The target is the phosphocarrier protein HPr from Bacillota.

Target sequence: MLKRSLQITHKLEPQPASRFVKAANQFQSRISLEMDGHRVDGKSMMSVMELANHQANTLTLLVEGEDEATAIEVLGSILEKEIT

Starting nanobody, numbered sequentially along the chain: EVQLVESGGGLVQPGGSLRLSCAASGFSSDDPFNIGWVRRAPGKGEELVAYIIPEFGVTWYADSVKGRFTISADISKNTAYLQMNSLRVEDTAVYYCARSKGLRPSVDYIDYWGQGTLVTVSS

Computed backbone of the complex, before any changes:
């Protein structure tokens, strides 16, 4: 399992969230996002948007599976560009 | 039509280096430029050794080549490269440039193949 924590300076908007979810669904790995102790399925658009409404300083990306190394780099890149 | 043309193969001694090139053409603006290098050694199956997703700056390497091979892309030239350093006899294979639409580094998602370039590592 791989983890990547990102500082939040910008709220995750619906269009970037959709891009994240579409990319996440291409991977075999289990994808989770965590904010303020609340963990959600990163492959669910509804869950990702629900998480994005929380007020927190840090978002953690969690990835576990056979393609986790590629998944965390791609998904982390999307998040870093959009929330930091 | 998508075409992939490999070059740069040859005979090299163990410990030596080679740089493979993959010239791509026929890509539309809708086609991702995700390129992999697949090798087939005599009597063995296909092994994806390196993969690049230029949109995200992401690379992937098989454990067998990690630290020795480097994949890169020059999007302006529609070209991908494989720098192979510290070559070993077991790296002897035909190397194929391959395109995939997917983000996963897997041969299962390859939809275009080059004709291959032979790399022989021998004393």

All structures and outcomes described here are a model's predictions, and none comes from an experiment.

## Trial 1: Phe56 to Val

Changing Phe56 to Val in the binder's CDR2 loop makes the design less likely to bind, by the model. The phenylalanine ring rests against Val74 and Ile78, two hydrophobic residues on a target helix. With valine, the model finds no reliable placement for the binder. Valine is also hydrophobic but probably too short to cover this patch. The starting design remains the current lead.

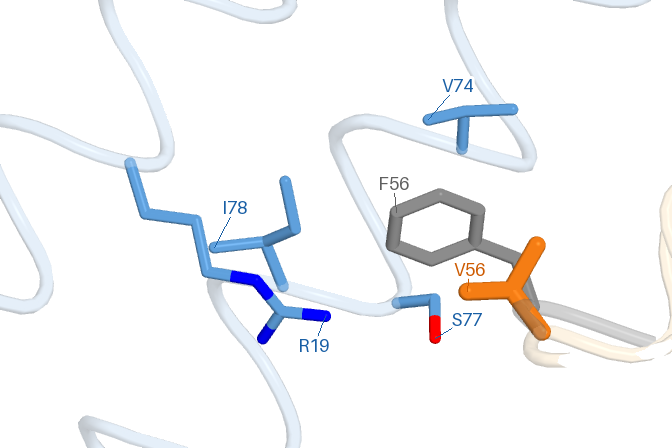
Binder Phe56 to Val, with the old side chain in gray, the new one in orange, and target Arg19, Val74, Ser77 and Ile78 in blue. Throughout, dashed lines are the polar contacts of just the one model drawn; the discussion ignores those that don't recur across predictions.

## Trial 2: Val58 to Pro

The edit Val58 to Pro, also in CDR2, lowers the predicted chance of binding and is dropped. Valine lies against the target's Glu73 and Val74, whereas the proline variant has no dependable pose. Proline restricts the backbone and removes its amide hydrogen, so it may distort this stretch of the binder.

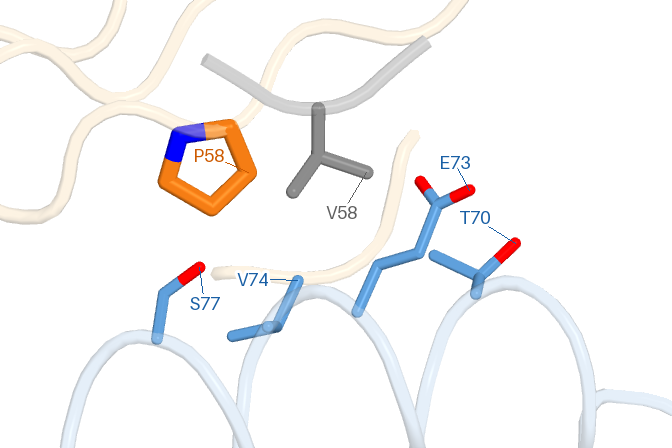
Binder Val58 to Pro, with target Thr70, Glu73, Val74 and Ser77.

## Trial 3: Gly102 to Ile

In the binder's CDR3 loop, Gly102 to Ile gives a design that the model considers less likely to bind. Glycine only grazes the target's Gln26, yet replacing it leaves the whole placement uncertain. So faint a contact does not explain the result. Isoleucine branches right next to the backbone, which may suit the loop poorly, and glycine stays.

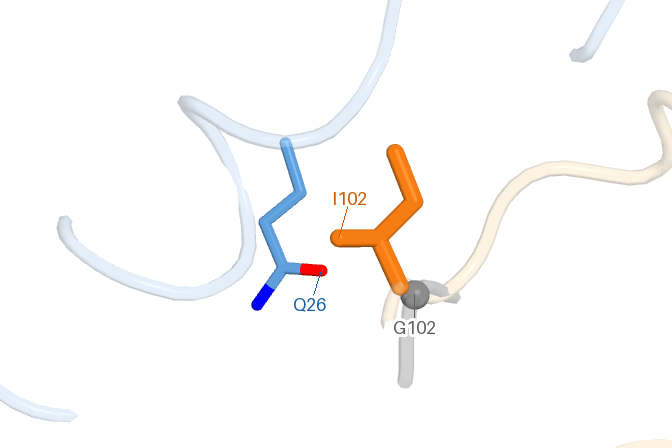
Binder Gly102 to Ile, laid onto the earlier design's pose beside target Gln26.

## Trial 4: Phe56 to Asp

With Phe56 to Asp in CDR2, the model rates binding as less likely than for the current lead. The ring that covers the target's Val74 and Ile78 gives way to a short, charged group, and no clear pose emerges. A carboxylate is costly to remove from water, and these nonpolar residues presumably offer it nothing in return.

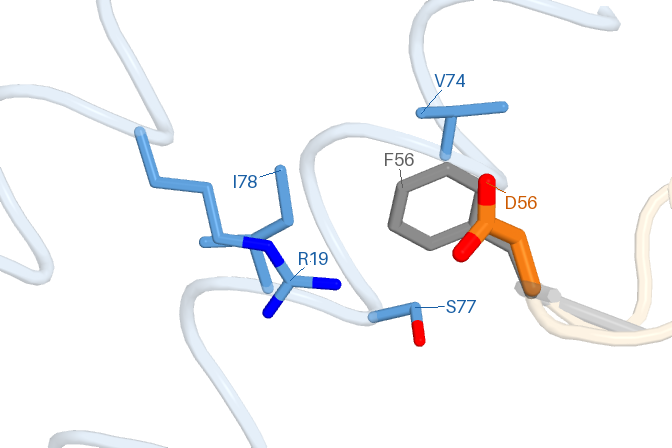
Binder Phe56 to Asp, overlaid on the earlier pose with target Arg19, Val74, Ser77 and Ile78.

## Trial 5: Pro105 to Thr

Editing Pro105 to Thr in CDR3 leaves the nanobody less likely to bind, according to the model. Proline sits against the target's Thr70, while the threonine variant cannot be placed with confidence. Proline offers both a small nonpolar surface and a constrained backbone, and the loss of either could be responsible.

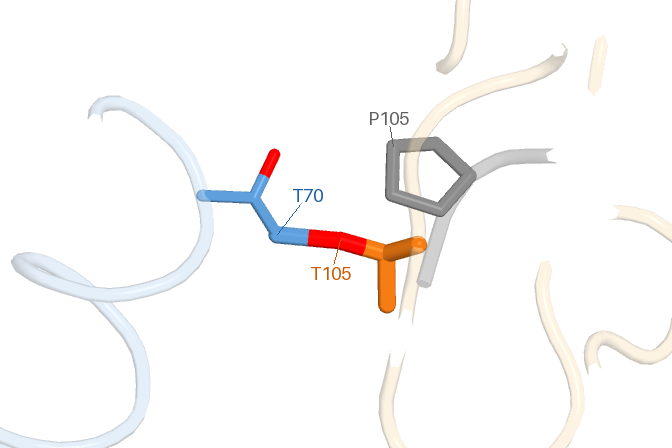
Binder Pro105 to Thr, shown with target Thr70.

## Trial 6: Glu55 to Tyr

The predicted likelihood of binding falls with Glu55 to Tyr in CDR2. Glutamate forms a salt bridge with Arg19 on a target helix, and the tyrosine variant lacks a trustworthy pose. Tyrosine can stack against arginine but cannot balance its charge, which suggests that the charge pairing matters here. Glutamate is retained.

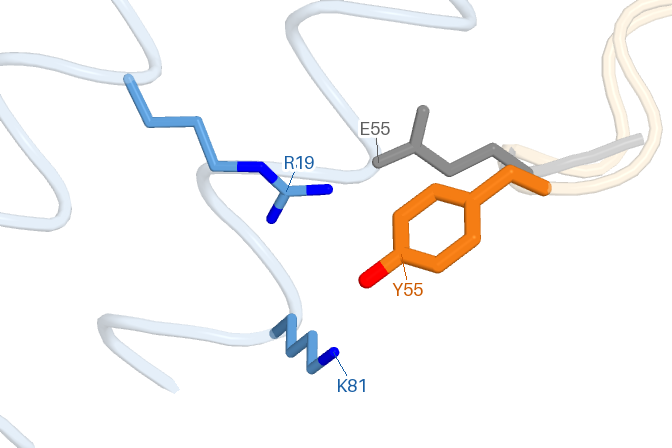
Binder Glu55 to Tyr, laid onto the earlier pose with target Arg19 and Lys81.

## Trial 7: Leu103 to His

Leu103 to His, in CDR3, makes binding less likely in the model's estimate. Leucine nestles against the target's Ala23, Gln26 and Phe27 and makes a backbone hydrogen bond to that glutamine. With histidine, the arrangement of the complex is in doubt. Its flat, polar ring may fit this spot poorly without adding a compensating interaction. The starting design is still the current lead.

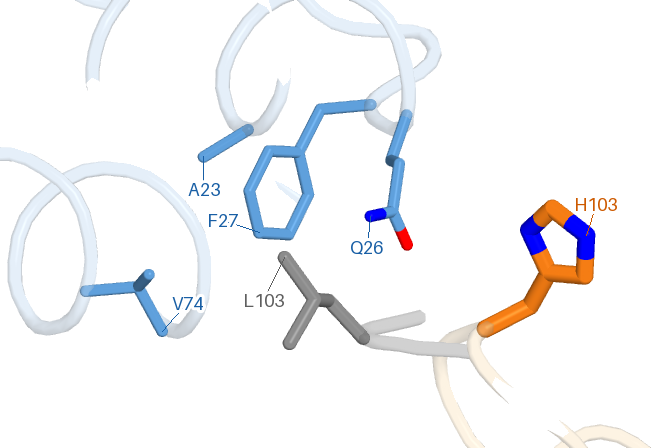
Binder Leu103 to His, overlaid on the earlier pose with target Ala23, Gln26, Phe27 and Val74.

## Trial 8: Gly102 to Gln

Changing Gly102 to Gln in CDR3 makes the design more likely to bind, by the model, and this variant becomes the current lead. Glutamine, like glycine, only brushes the target's Gln26. Nearby, the binder's Arg104 loses its packing against the target's Phe27.

These contacts do not account for the gain. The contrast with isoleucine suggests that the position has room for a side chain, but prefers one that is flexible, polar and unbranched near the backbone.

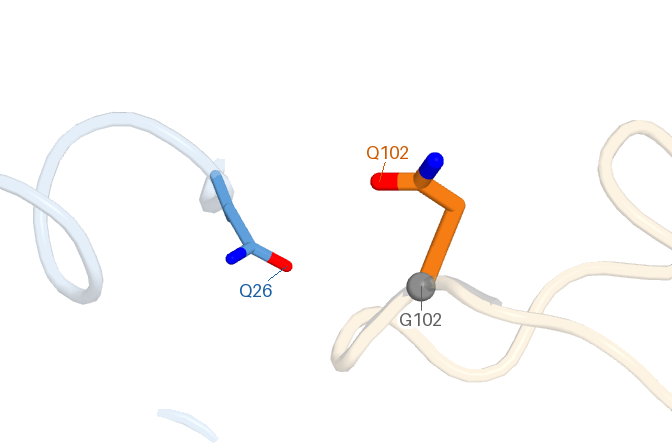
Binder Gly102 to Gln, shown with target Gln26.

## Trial 9: Leu103 to Ser

With Leu103 to Ser in CDR3, the model finds the nanobody far less likely to bind than the current lead. Leucine touches the target's Ala23, Gln26 and Phe27, but the serine variant has no convincing placement. Serine could in principle keep the backbone hydrogen bond to target Gln26, so the likelier problem is that it gives up packing surface and supplies little in exchange.

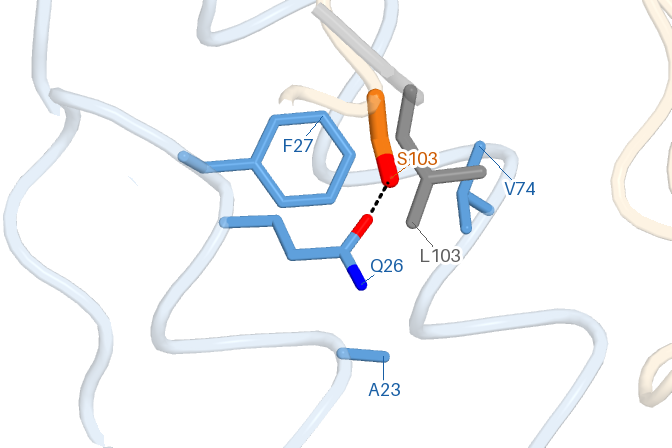
Binder Leu103 to Ser, with target Ala23, Gln26, Phe27 and Val74.

## Trial 10: Arg104 to Gly

The CDR3 edit Arg104 to Gly leaves the predicted chance of binding about the same, and it is not carried forward. Arginine lies against the target's Gln28 and Asp67 and forms salt bridges with its Glu66 and Asp67. Glycine makes only glancing contact with target Thr70 and Val74, and the binder shifts.

In the new pose, binder Ile53 meets target Val74, while target Lys22 gains a salt bridge from binder Glu55 and packing from binder Phe56. The binder's Phe56 and Val58 both leave target Val74, and Val58 also leaves target Glu73. The gains may offset the losses, so an unchanged outcome need not mean an unchanged interface.

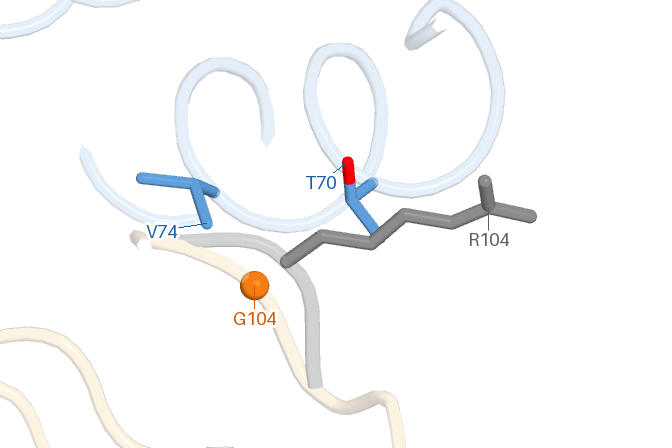
Binder Arg104 to Gly, with the old binder laid onto the new pose beside target Thr70 and Val74.

## Trial 11: Phe56 to Tyr

After Phe56 to Tyr in CDR2, the design is about as likely to bind as before, by the model. In the current lead, phenylalanine contacts the target's Arg19, Val74 and Ile78. Tyrosine keeps the last two and exchanges Arg19 for the target's Ser77. Set beside valine and aspartate, this suggests that the aromatic ring is the useful feature and the hydroxyl adds little. Phenylalanine stays.

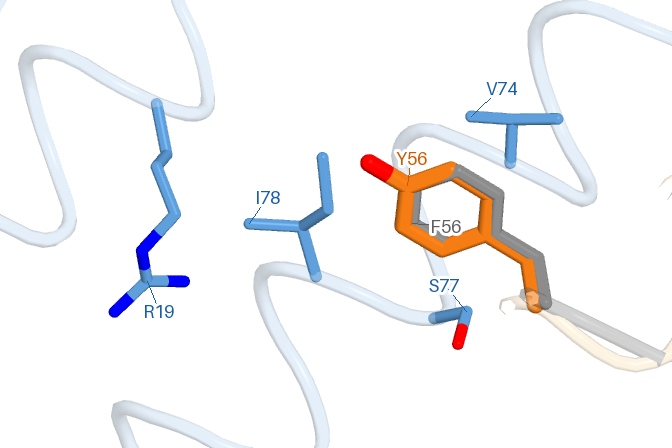
Binder Phe56 to Tyr, with target Arg19, Val74, Ser77 and Ile78.

## Trial 12: Val58 to Arg

Val58 to Arg in CDR2 sharply reduces the modelled likelihood of binding. Valine fits against the target's Glu73 and Val74, and the arginine variant yields no reliable pose. Although arginine might be expected to pair with that glutamate, its long side chain probably crowds the helix. A nearby opposite charge helps only if the geometry lets the two groups meet.

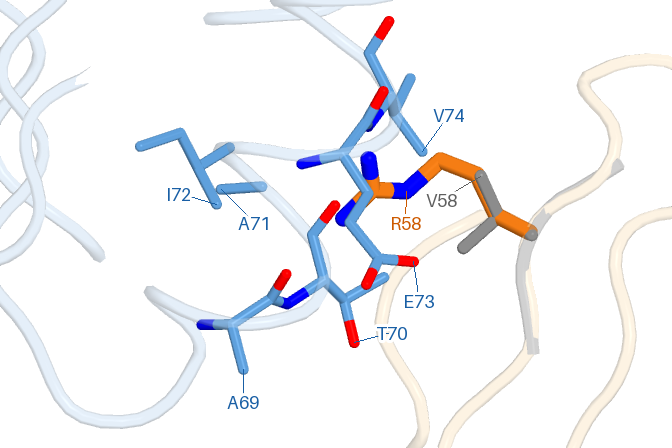
Binder Val58 to Arg, laid onto the earlier pose with the target stretch from Ala69 to Val74.

## Trial 13: Pro105 to Thr

Pro105 to Thr, now made in a CDR3 that carries Gln102, gives a design that the model judges far less likely to bind. Proline still rests on the target's Thr70 in the current lead, and threonine again leaves the placement unresolved. A loss in both backgrounds strengthens the inference that proline's shape or rigidity supports this loop.

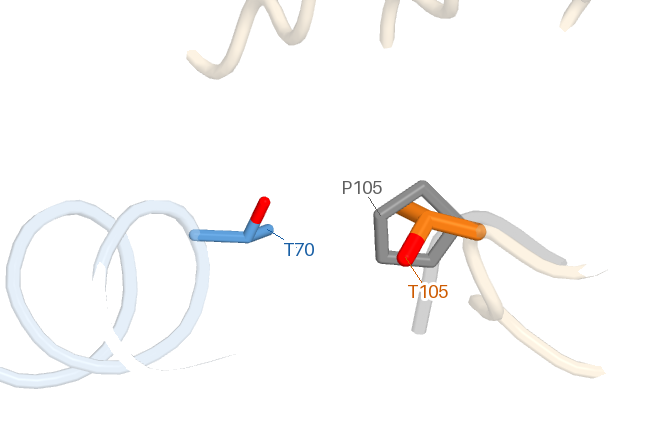
Binder Pro105 to Thr, overlaid on the earlier pose beside target Thr70.

## Trial 14: Arg104 to His

The model sees little change in the chance of binding with Arg104 to His in CDR3, so the current lead keeps arginine. Histidine gives up the salt bridges to the target's Glu66 and Asp67, but packs against both residues and target Gln28, and it hydrogen bonds to Asp67. Together with the glycine result, this implies that a positive charge is dispensable here, perhaps because water competes for these charged groups.

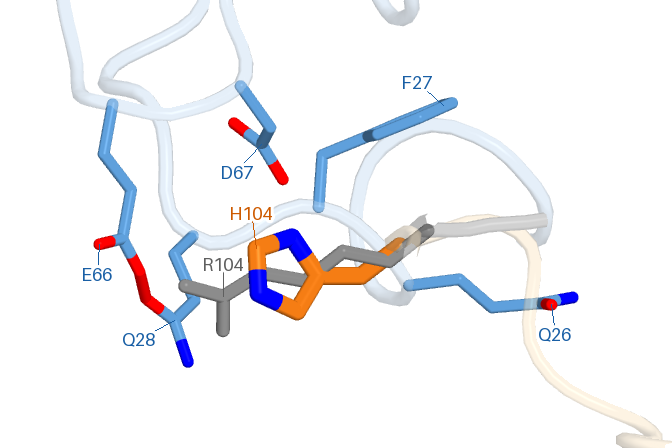
Binder Arg104 to His, with target Gln26, Phe27, Gln28, Glu66 and Asp67.

## Trial 15: Leu103 to Asp

Changing Leu103 to Asp in CDR3 makes the design far more likely to bind, by the model, and the edit joins Gln102 in the current lead. Aspartate keeps leucine's packing against the target's Ala23 and Gln26, along with the backbone hydrogen bond to Gln26. It leaves the target's Phe27, reaches its Ile78 and forms a salt bridge with its Arg19.

The binder also shifts. Its Phe56 leaves target Val74 and gains target Lys81 and Glu82, while its Val58 moves from target Glu73 and Val74 to Ser77. The new charge pair plausibly anchors this arrangement, something neither histidine nor serine could provide. Its contribution cannot be separated from that of the repacking, since one edit brings both.

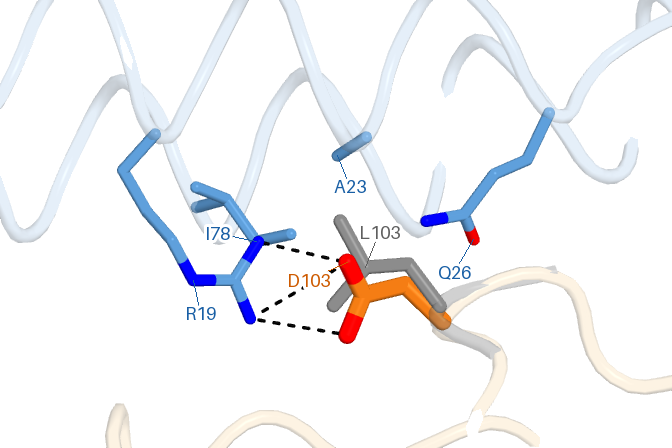
Binder Leu103 to Asp, with the old binder laid onto the new pose among target Arg19, Ala23, Gln26 and Ile78.

## Trial 16: Asp103 to Thr

With Asp103 to Thr in CDR3, binding is predicted to be much less likely. Aspartate pairs with the target's Arg19 while touching its Ala23, Gln26 and Ile78, and the threonine variant has no secure pose. Threonine is similar in size but neutral and differently branched, which points to charge, possibly with shape, as aspartate's advantage.

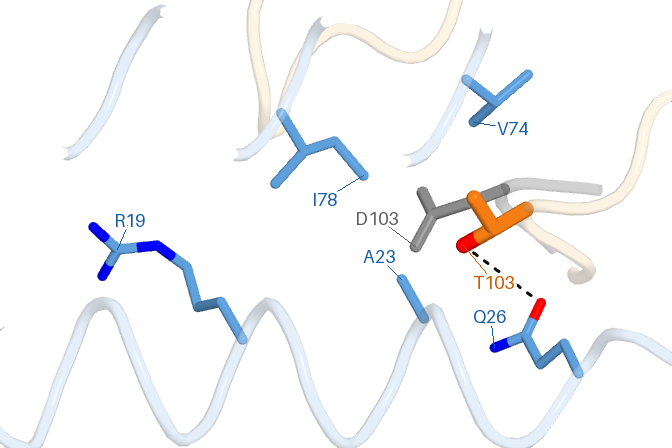
Binder Asp103 to Thr, with target Arg19, Ala23, Gln26, Val74 and Ile78.

## Trial 17: Asp103 to Trp

At the same CDR3 position, Asp103 to Trp leaves the nanobody far less likely to bind in the model's estimate. Tryptophan cannot make the salt bridge to the target's Arg19, and the variant is not placed with any certainty. Its large ring system may also overfill the space by target Ala23, Gln26 and Ile78. Aspartate stays in the current lead.

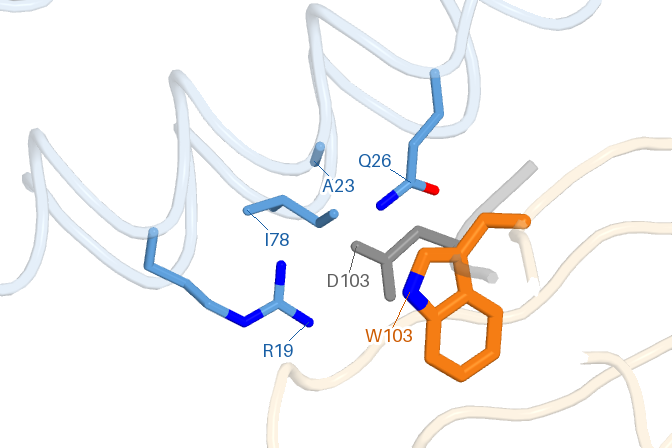
Binder Asp103 to Trp, laid onto the earlier pose with target Arg19, Ala23, Gln26 and Ile78.

## Trial 18: Tyr109 to Gly

Further along CDR3, Tyr109 to Gly greatly lowers the predicted chance of binding. Tyrosine only skims the target's Gln26, and glycine makes no consistent contact. Changes also appear in CDR2, where Val58 trades target Ile78 for Val74, and the binder's Trp60 loses target Glu73 and Val74.

The faint direct contact seems too small to explain the loss. Tyrosine may instead brace CDR3, so that a flexible glycine alters how the whole binder sits. The edit is dropped.

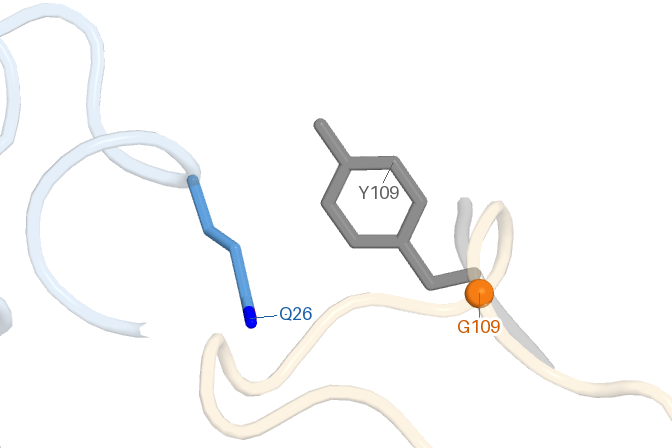
Binder Tyr109 to Gly, shown with target Gln26.

## Trial 19: Phe56 to Ser

Phe56 to Ser in CDR2 produces a design that is far less likely to bind, according to the model. In the current lead, the ring lies against the target's Arg19, Ile78, Lys81 and Glu82. The serine variant has no well-defined pose. Long charged side chains have hydrocarbon stems on which a ring can rest, and serine is probably too small and polar to use that surface.

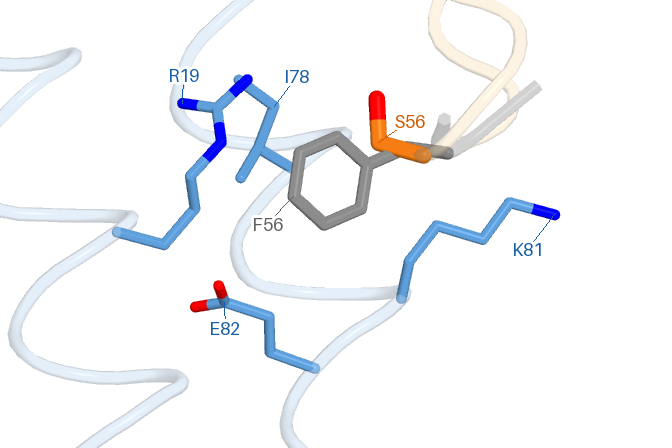
Binder Phe56 to Ser, overlaid on the earlier pose with target Arg19, Ile78, Lys81 and Glu82.

## What the predictions favor

The best design is the one from trial 15, carrying Gly102 to Gln and Leu103 to Asp. The model places it confidently and rates it far more likely to bind than the starting nanobody.

Final sequence: EVQLVESGGGLVQPGGSLRLSCAASGFSSDDPFNIGWVRRAPGKGEELVAYIIPEFGVTWYADSVKGRFTISADISKNTAYLQMNSLRVEDTAVYYCARSKQDRPSVDYIDYWGQGTLVTVSS

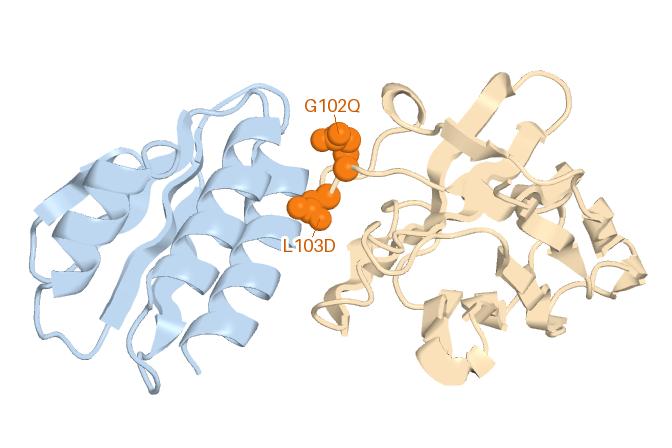
The whole final complex, with the target in pale blue, the binder in pale orange and the changed side chains, Gln102 and Asp103, as orange spheres.

The predictions favor a binder that meets the target's Arg19 with acidic side chains at positions 55 and 103, and that covers the neighboring helical surface with nonpolar ones. Binder position 56 does best with an aromatic ring, position 58 with a compact valine against target Ser77 and Ile78, and position 105 with proline against target Phe27, Thr70 and Val74. The binder's Trp60 also covers target Thr70, Glu73 and Val74, and its framework Lys66 forms a salt bridge with that glutamate, though no edit tests either residue.

Near the target's Gln26, the predictions prefer glutamine at binder position 102 and the retention of Tyr109, possibly as structural support. Binder position 104 is more tolerant, at least when tested alongside Leu103. The changes to avoid, by the model, are small side chains at 56, proline or arginine at 58, isoleucine at 102, threonine at 105, glycine at 109, and the loss of either negative charge facing the target's Arg19.